# Variants of a minibinder against a Flavobacteriaceae DUF2384 domain-containing protein

The starting design was a 77-residue minibinder with three helices, set against a DUF2384 domain-containing protein from Flavobacteriaceae (possibly a single domain of it).

Target sequence: MSLNPDDLHPLLSYFEECHEGDLLSFAQWLDKAVYMFHYLPMDAFSELERQNTCHVLMELKEAVLKIHGGQW

Starting design: SEEEGNRFVDEMISFLEELLESVETGEIGKEYFNIVIIVLGVLAVEVLKSGASDKTISRALNKLAEVLKEVKYKRSQ

Folding the sequences together gives this model.
Amino acid sequence: MSLNPDDLHPLLSYFEECHEGDLLSFAQWLDKAVYMFHYLPMDAFSELERQNTCHVLMELKEAVLKIHGGQW
Amino acid sequence: SEEEGNRFVDEMISFLEELLESVETGEIGKEYFNIVIIVLGVLAVEVLKSGASDKTISRALNKLAEVLKEVKYKRSQ
């Protein structure tokens, strides 16, 4: 099963509604997600899994910031 | 509720699996990768806010990581 580009539209609309289309503000939300995940208990994760997931969230934040700056 | 959160996140895992396949096959090409990154960010936030169990959240974030890795790989080619 696969998606086409039009299938991304509902989540883009949600992004515009909930984050006002503001990529900088969105990157700040991703920073908060990293903080939540790193410091709050989530017992289902091994220490390695926690580190890898935090890394992925940080990479997402960095990508969003680069998109904002036109550098992606 | 946790059960409602789990159902939401299970649907997002299914979406992420389809998204990964579409990036892998090229159905969603490089010209959409900015949009894919935004979508992944939205899903990460919503999964963490969902109230789902830790195990379900972990599964979703791991699948999301797979999509991000494939996008970065394809972008670098």

The binder's first helix and the following loop held the target's N-terminal segment, around Leu3. The second helix lay across a largely hydrophobic target surface that included Leu8, Leu11, Leu12, Phe26 and Trp29. The third ran from target Ala44 and Phe45, past Thr53 and Leu60, to Trp72. All structures and effects described here were computationally predicted, and binding was never measured.

Each variant was made from the baseline, the best design up to that point, and compared with it. All mutations were in the binder.

## Gly41 to Ala

Gly41, in the second helix, made only marginal contact with target Phe26, Leu30 and Leu60. With alanine there, predicted affinity was lower, and the starting design remained the baseline. The variant could not be placed reliably on the target. The helix may approach too closely here to accommodate even a methyl group.

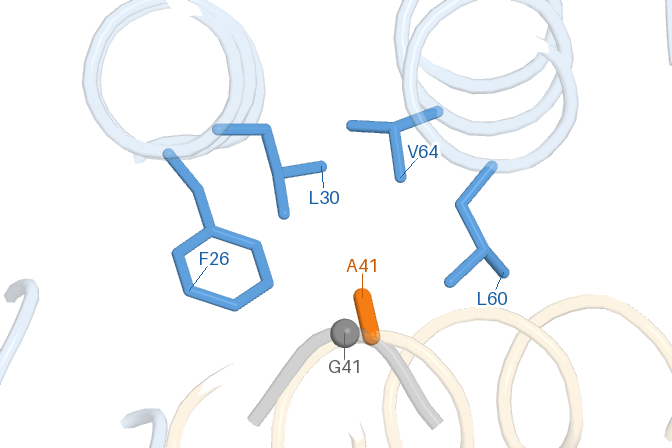
Gly41 to Ala beside target Phe26, Leu30, Leu60 and Val64, with the old residue gray, the new one orange and target residues blue. Only one of the repeated predictions is pictured each time, with dashes for its possible hydrogen bonds; some don't hold up in repeat predictions, and the text doesn't count them.

## Asp54 to Ala and Leu61 to Phe

In the third helix, Asp54 touched target Met42 and Ala44 and hydrogen-bonded to the backbone of Asp43, while Leu61 touched target Thr53. The double mutant was predicted to bind far better and became the baseline.

Ala54 sat against target Ala44 and Phe45, and Phe61 spanned target Thr53, Val56 and Leu57. Binder Ile57 also reached target Phe45, and binder Asn62 hydrogen-bonded to target Asn52. The ring probably covered more nonpolar surface, and alanine may have fitted the target loop without burying a charge, but their contributions could not be separated.

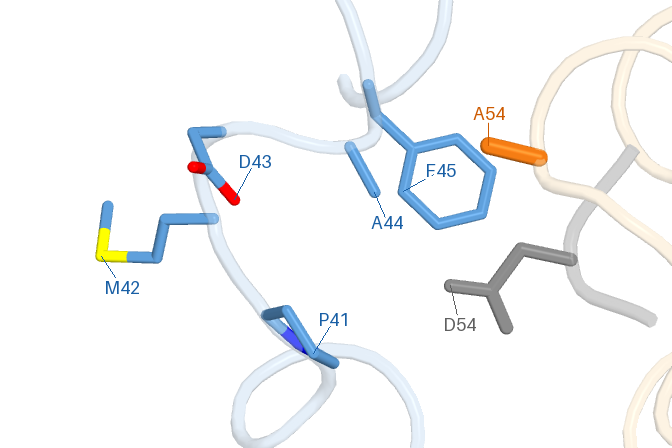
Asp54 to Ala beside the target stretch from Pro41 to Phe45.

## Ala54 to Ser and Phe61 to Arg

Ala54, next to target Ala44 and Phe45, became serine, and Phe61, on target Thr53, Val56 and Leu57, became arginine. Predicted affinity was far lower, and the pair was discarded. No dependable binding arrangement emerged. A charged group on that mostly nonpolar patch was a plausible cause, although serine may have contributed.

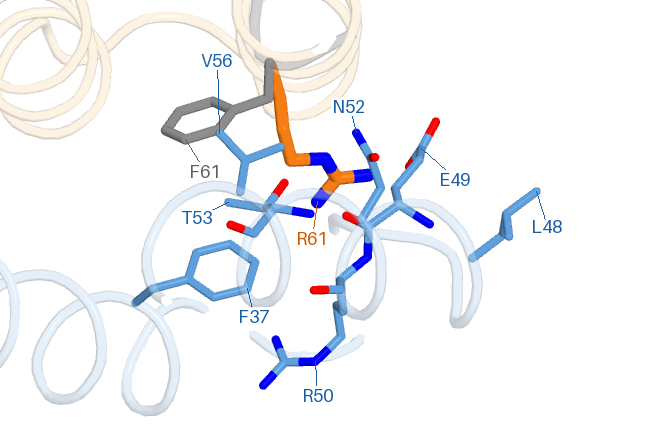
Phe61 to Arg, superimposed on the earlier design's pose, near target Glu49, Asn52, Thr53 and Val56.

## Tyr32 to Ile and Ser58 to Tyr

Tyr32, in the second helix, rested on target Pro5, and Ser58, in the third, on target Glu49. Together the mutations were expected to hurt greatly, so neither was kept. Ile32 met target Leu3 and Asn4 instead, while Tyr58 retained its contact and hydrogen-bonded to target Asn52. Binder Phe15 and Glu18 both lost target Leu3, suggesting that a disturbed hold on the N-terminal segment outweighed the new bond.

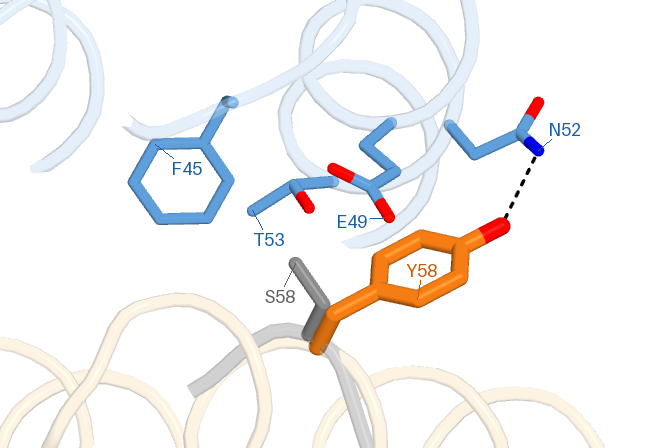
Ser58 to Tyr with target Phe45, Glu49, Asn52 and Thr53.

## Leu19 to Gly and Phe61 to Val

Leu19, in the first helix, contacted target Leu3, and Phe61 covered target Thr53, Val56 and Leu57. Shrinking both was predicted to destabilize the complex severely, and the baseline stood. Gly19 only grazed target Leu3, Val61 fell short of target Leu57, and binder Ser22 lost its hydrogen bond to the target backbone. Reduced hydrophobic packing was the likely cost, perhaps compounded by glycine loosening the helix.

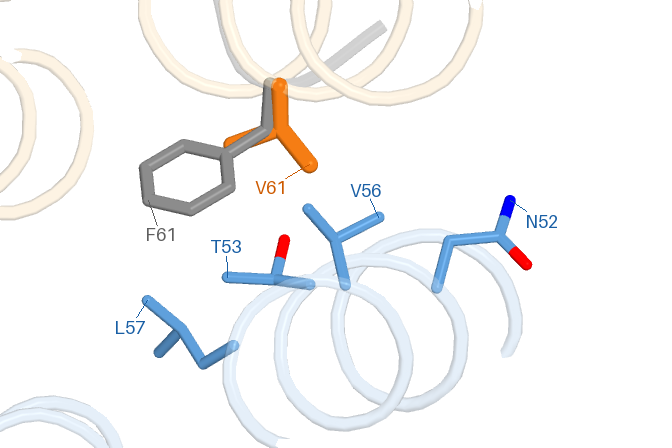
Phe61 to Val with target Asn52, Thr53, Val56 and Leu57.

## Glu18 to Asn and Ile35 to Asp

Glu18, in the first helix, touched target Met1 and Leu3, and Ile35, in the second, touched target Leu8 and Leu12. Predicted affinity was higher, and both mutations entered the baseline.

Asn18 added a hydrogen bond to the backbone of target Met1, as did binder Glu21. Asp35 retained only target Leu12, which binder Val39 now also reached. The hydrogen bonds may have helped, but the contacts did not explain why aspartate would suit a site beside leucine.

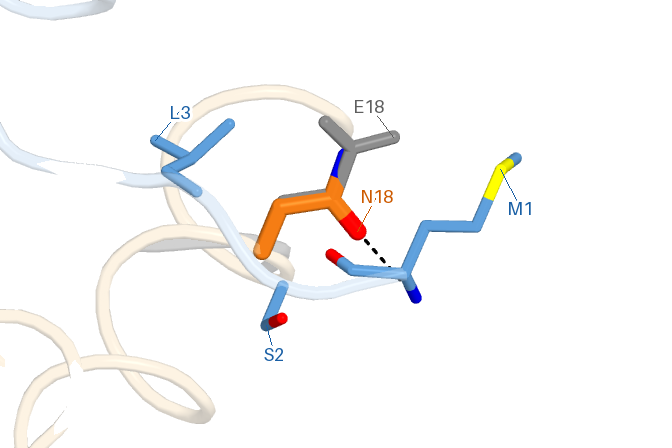
Glu18 to Asn beside target Met1, Ser2 and Leu3.

## Tyr32 to Thr and Ile37 to Glu

In the second helix, Tyr32 touched target Pro5, and Ile37 lay among target Ala63, Ile67 and Trp72. This variant was predicted to bind worse and was set aside. Thr32 still reached the proline, but Glu37 kept only target Ala63. A carboxylate probably suited that hydrophobic cluster poorly, though losing the tyrosine ring may also have mattered.

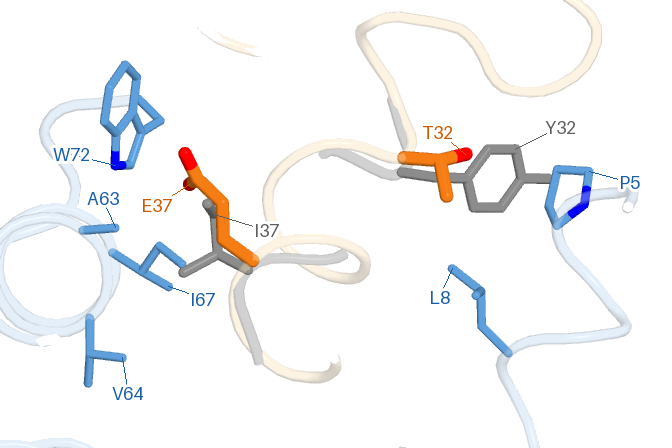
Ile37 to Glu and Tyr32 to Thr, with target Pro5, Ala63, Ile67 and Trp72.

## Asn18 to Ser

Asn18 touched target Met1 and Leu3 and hydrogen-bonded to the Met1 backbone. Serine left predicted affinity about the same, and asparagine was retained. Ser18 preserved both the bond and the contact with target Leu3, so a smaller polar side chain appeared sufficient.

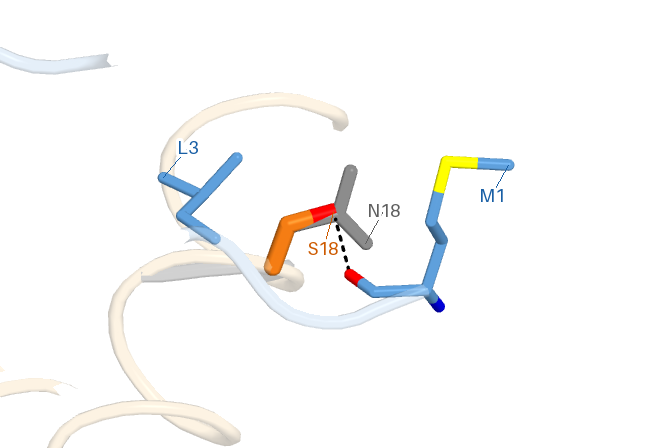
Asn18 to Ser with target Met1 and Leu3.

## Val39 to Glu and Ala54 to Glu

Val39, in the second helix, sat among target Leu8, Leu11 and Leu12, and Ala54 adjoined target Ala44 and Phe45. The two glutamates were predicted to destabilize the complex strongly and were not adopted. Each touched the same residues as its predecessor. The penalty therefore seemed chemical, since a charge pressed against nonpolar groups loses water without gaining a partner.

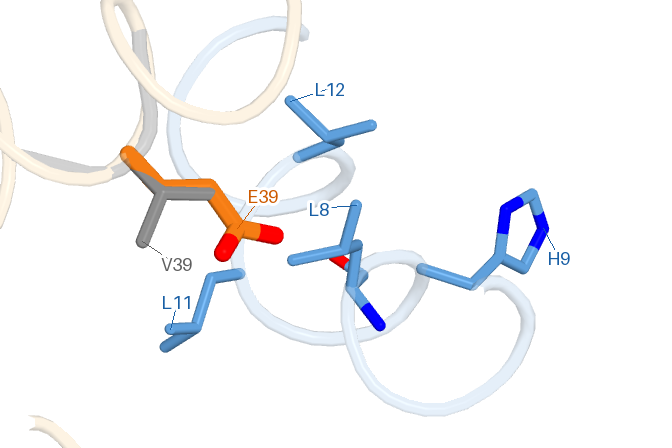
Val39 to Glu with target Leu8, His9, Leu11 and Leu12.

## Ile37 to Pro and Ala54 to Phe

Ile37 contacted target Ala63, Ile67 and Trp72, and Ala54 contacted target Ala44 and Phe45. The combination was expected to hurt, leaving the baseline unchanged. Pro37 kept the same partners, and Phe54 added target Leu40, but binder Ile57 lost target Phe45. Proline may have strained the second helix, or the bulky ring may have crowded neighboring packing.

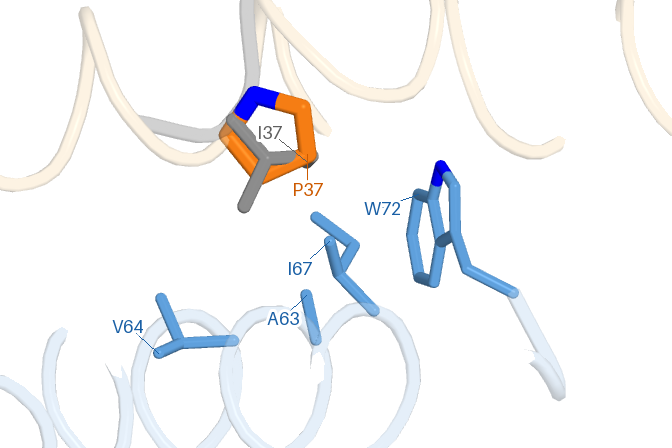
Ile37 to Pro with target Ala63, Val64, Ile67 and Trp72.

## Glu21 to Lys and Arg75 to Gln

Glu21, in the first helix, hydrogen-bonded to the backbone of target Met1 and touched Ser2, while Arg75, in the third, lay against target Trp72. Predicted affinity was lower, and both original residues stayed. Lys21 had no consistent partner, whereas Gln75 still met the tryptophan. Charge reversal probably released a tether to the target's N-terminus, and glutamine may have been a poorer match than arginine for the aromatic ring.

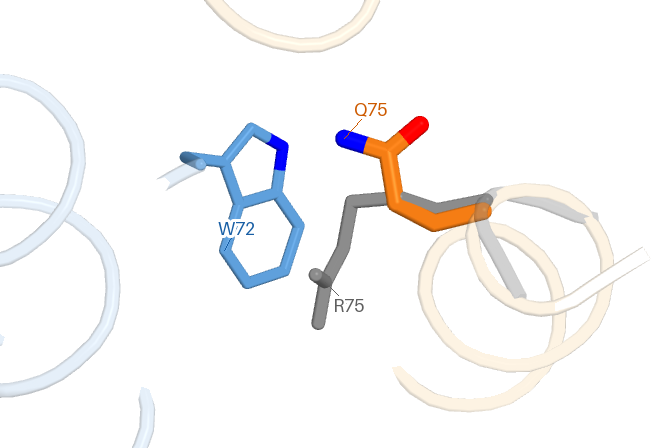
Arg75 to Gln beside target Trp72.

## Asp35 to Tyr

Asp35 touched target Leu12. The tyrosine variant was predicted to bind about equally well and was not carried forward. Tyr35 found no partner beyond that leucine, and binder Glu21 lost its hydrogen bond to target Met1. The position seemed tolerant of very different side chains.

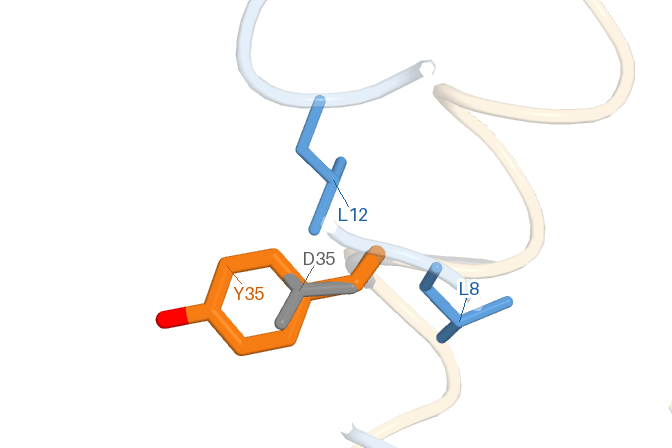
Asp35 to Tyr with target Leu8 and Leu12.

## Val45 to Leu

Val45, in the second helix, touched target Trp29. Leucine was predicted to stabilize the complex, and this variant became the baseline. Leu45 reached target Phe26 and Leu30 as well as Trp29, and binder Val42 gained contact with target Phe15. The longer side chain probably filled hydrophobic space that valine had left open, and leucine also generally favors helices more than valine does.

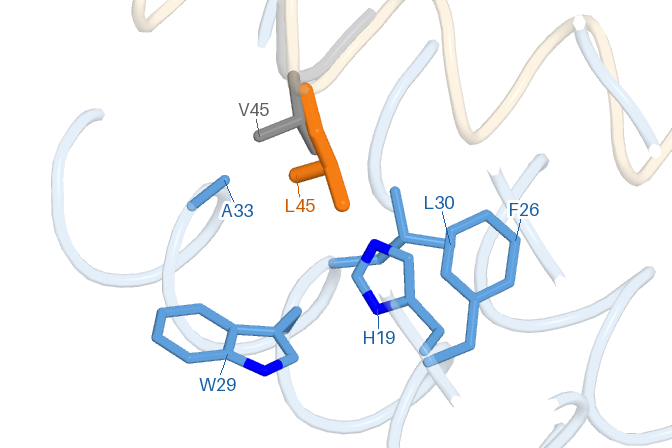
Val45 to Leu with target Phe26, Trp29, Leu30 and Ala33.

## Asn18 to Glu

Asn18, which touched target Met1 and Leu3 and bonded to the Met1 backbone, was returned to glutamate. Predicted affinity was essentially unchanged, and the baseline kept asparagine. Glu18 touched both residues without the hydrogen bond. That bond therefore seemed dispensable, and the earlier gain may have owed more to replacing Ile35, although that mutation was not tested alone.

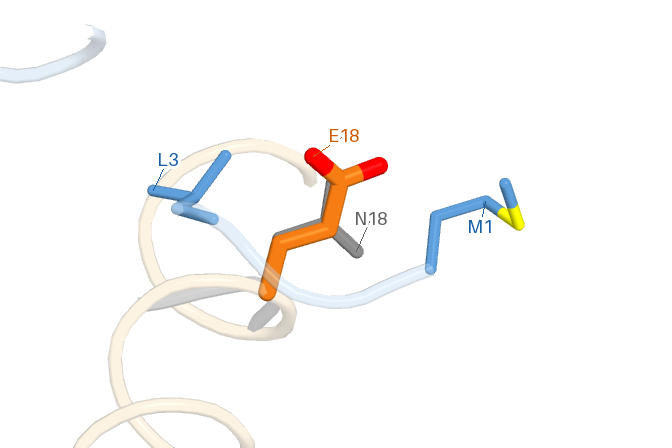
Asn18 to Glu beside target Met1 and Leu3.

## Leu43 to Glu

Leu43, in the second helix, lay against target Leu11. With glutamate in its place, the design was predicted to bind far worse, so leucine stayed. Glu43 made no lasting contact with the target. This single mutation suggested that a modest-looking hydrophobic contact mattered considerably, or that a charge here unsettled the helix's placement.

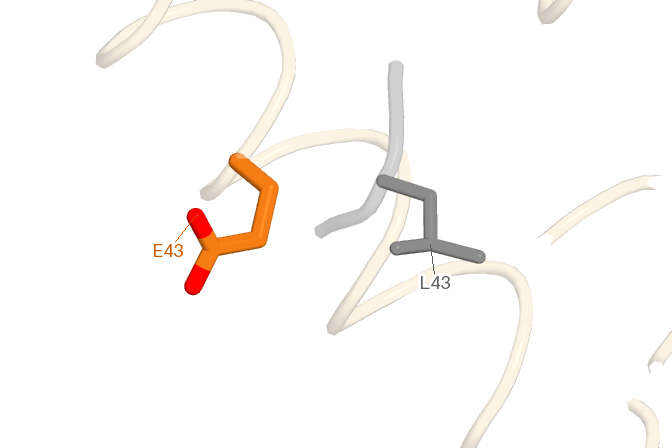
Leu43 to Glu, with the old binder superimposed on the new pose and no target residue near enough to draw.

## Asn18 to Trp and Phe33 to Val

Asn18 contacted target Met1 and Leu3, and Phe33, in the second helix, only brushed target Trp72. The pair was expected to hurt and was dropped. Trp18 kept both neighbors but lost the backbone hydrogen bond, while Val33 settled against target Trp72. The contacts did not explain the result, since Glu18 had lacked the same bond without penalty.

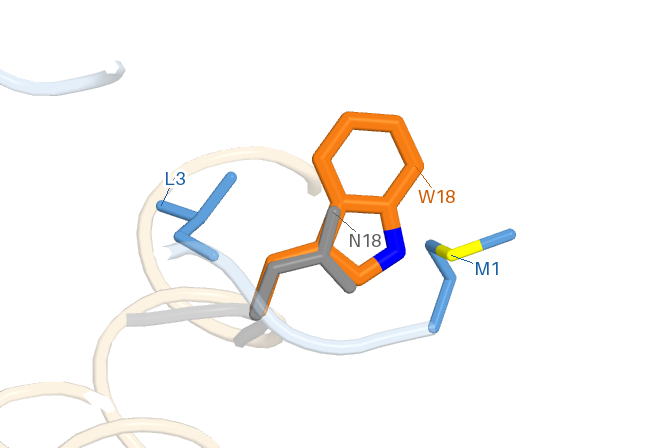
Asn18 to Trp with target Met1 and Leu3.

## Glu27 to Asn and Ile37 to Trp

Glu27, in the loop after the first helix, touched target Asn4, and Ile37 touched target Ala63, Ile67 and Trp72. The mutations were expected to make little difference, and the baseline was retained. Asn27 hydrogen-bonded to target Ser2, and Trp37 added target Leu60. However, binder Leu68 lost that leucine, and binder Lys72 lost target Trp72, so gains and losses may have canceled.

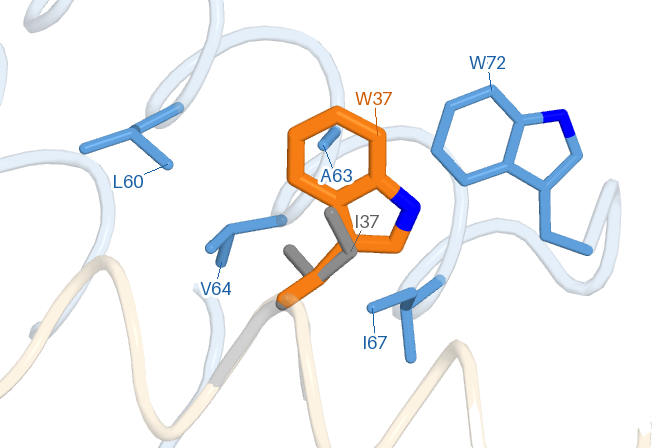
Ile37 to Trp with target Leu60, Ala63, Ile67 and Trp72.

## Leu19 to Met and Ile28 to Gln

Leu19 touched target Leu3, and the loop residue Ile28 nestled among target Leu3, Asn4, Pro5 and Leu8. Predicted affinity was much lower, and neither mutation was kept. Met19 maintained its contact, but Gln28 had no stable partner, and binder Asn18, Glu21 and Glu27 each lost an interaction with the target's N-terminal segment. Ile28 had probably anchored that segment, though an effect of methionine could not be excluded.

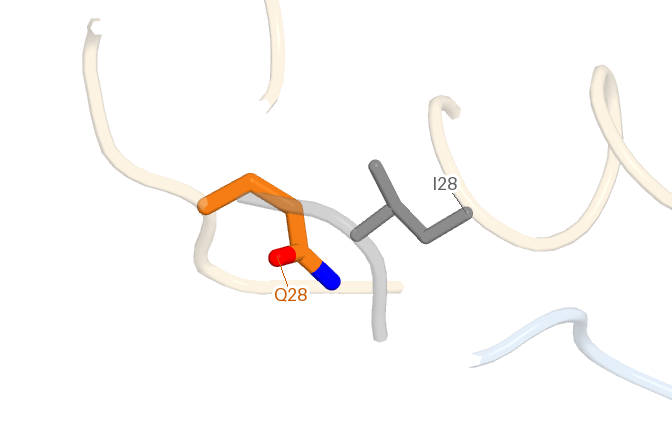
Ile28 to Gln, with the old binder overlaid on the new pose and no target residue within drawing range.

## Leu68 to Tyr

Leu68, in the third helix, touched target Glu59 and Leu60. Tyrosine was predicted to leave the complex about as stable and was not adopted. Tyr68 kept both contacts, reached target Trp72 and hydrogen-bonded to Glu59. Meanwhile, binder Lys72 lost its salt bridge to that glutamate, and binder Ile28 lost target Leu8, suggesting a roughly even exchange.

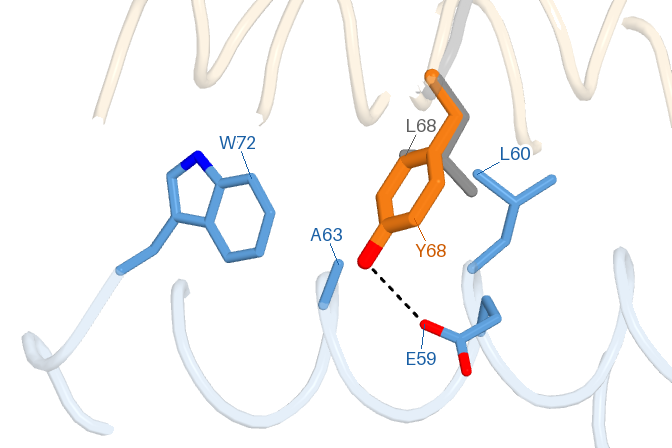
Leu68 to Tyr with target Glu59, Leu60, Ala63 and Trp72.

## The final design and what the predictions favored

The best design combined Glu18 to Asn, Ile35 to Asp, Val45 to Leu, Asp54 to Ala and Leu61 to Phe. It was predicted to bind far better than the starting design, and its interface was modelled with confidence.

Final design: SEEEGNRFVDEMISFLENLLESVETGEIGKEYFNDVIIVLGVLALEVLKSGASAKTISRAFNKLAEVLKEVKYKRSQ

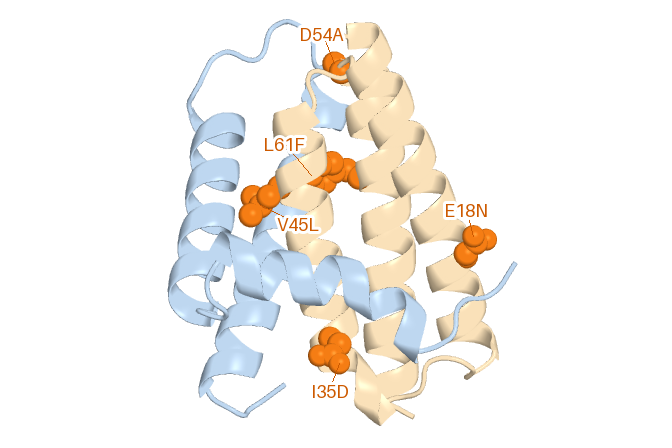
The final complex, with the target pale blue, the binder pale orange and side chains that differ from the start as orange spheres.

The predictions favored a hydrophobic face on the binder's second helix, with Val39 and Leu43 against the target leucines around Leu11, and Leu45 reaching target Phe26, Trp29 and Leu30. Glycine was preferred to alanine at binder position 41. Evidence from paired mutations also supported Ile28 and Leu19 around target Leu3, Glu21 near target Met1, a large nonpolar residue at position 37, a small nonpolar one at 54, and an aromatic ring at 61 extending to target Leu57.

Binder positions 18, 35 and 68 allowed more variety, and an added hydrogen bond did not reliably raise predicted affinity. The predictions disfavored variants that put a charge at position 37, 39, 43 or 61, shrank the hydrophobic anchors or made them polar, or placed proline in the second helix.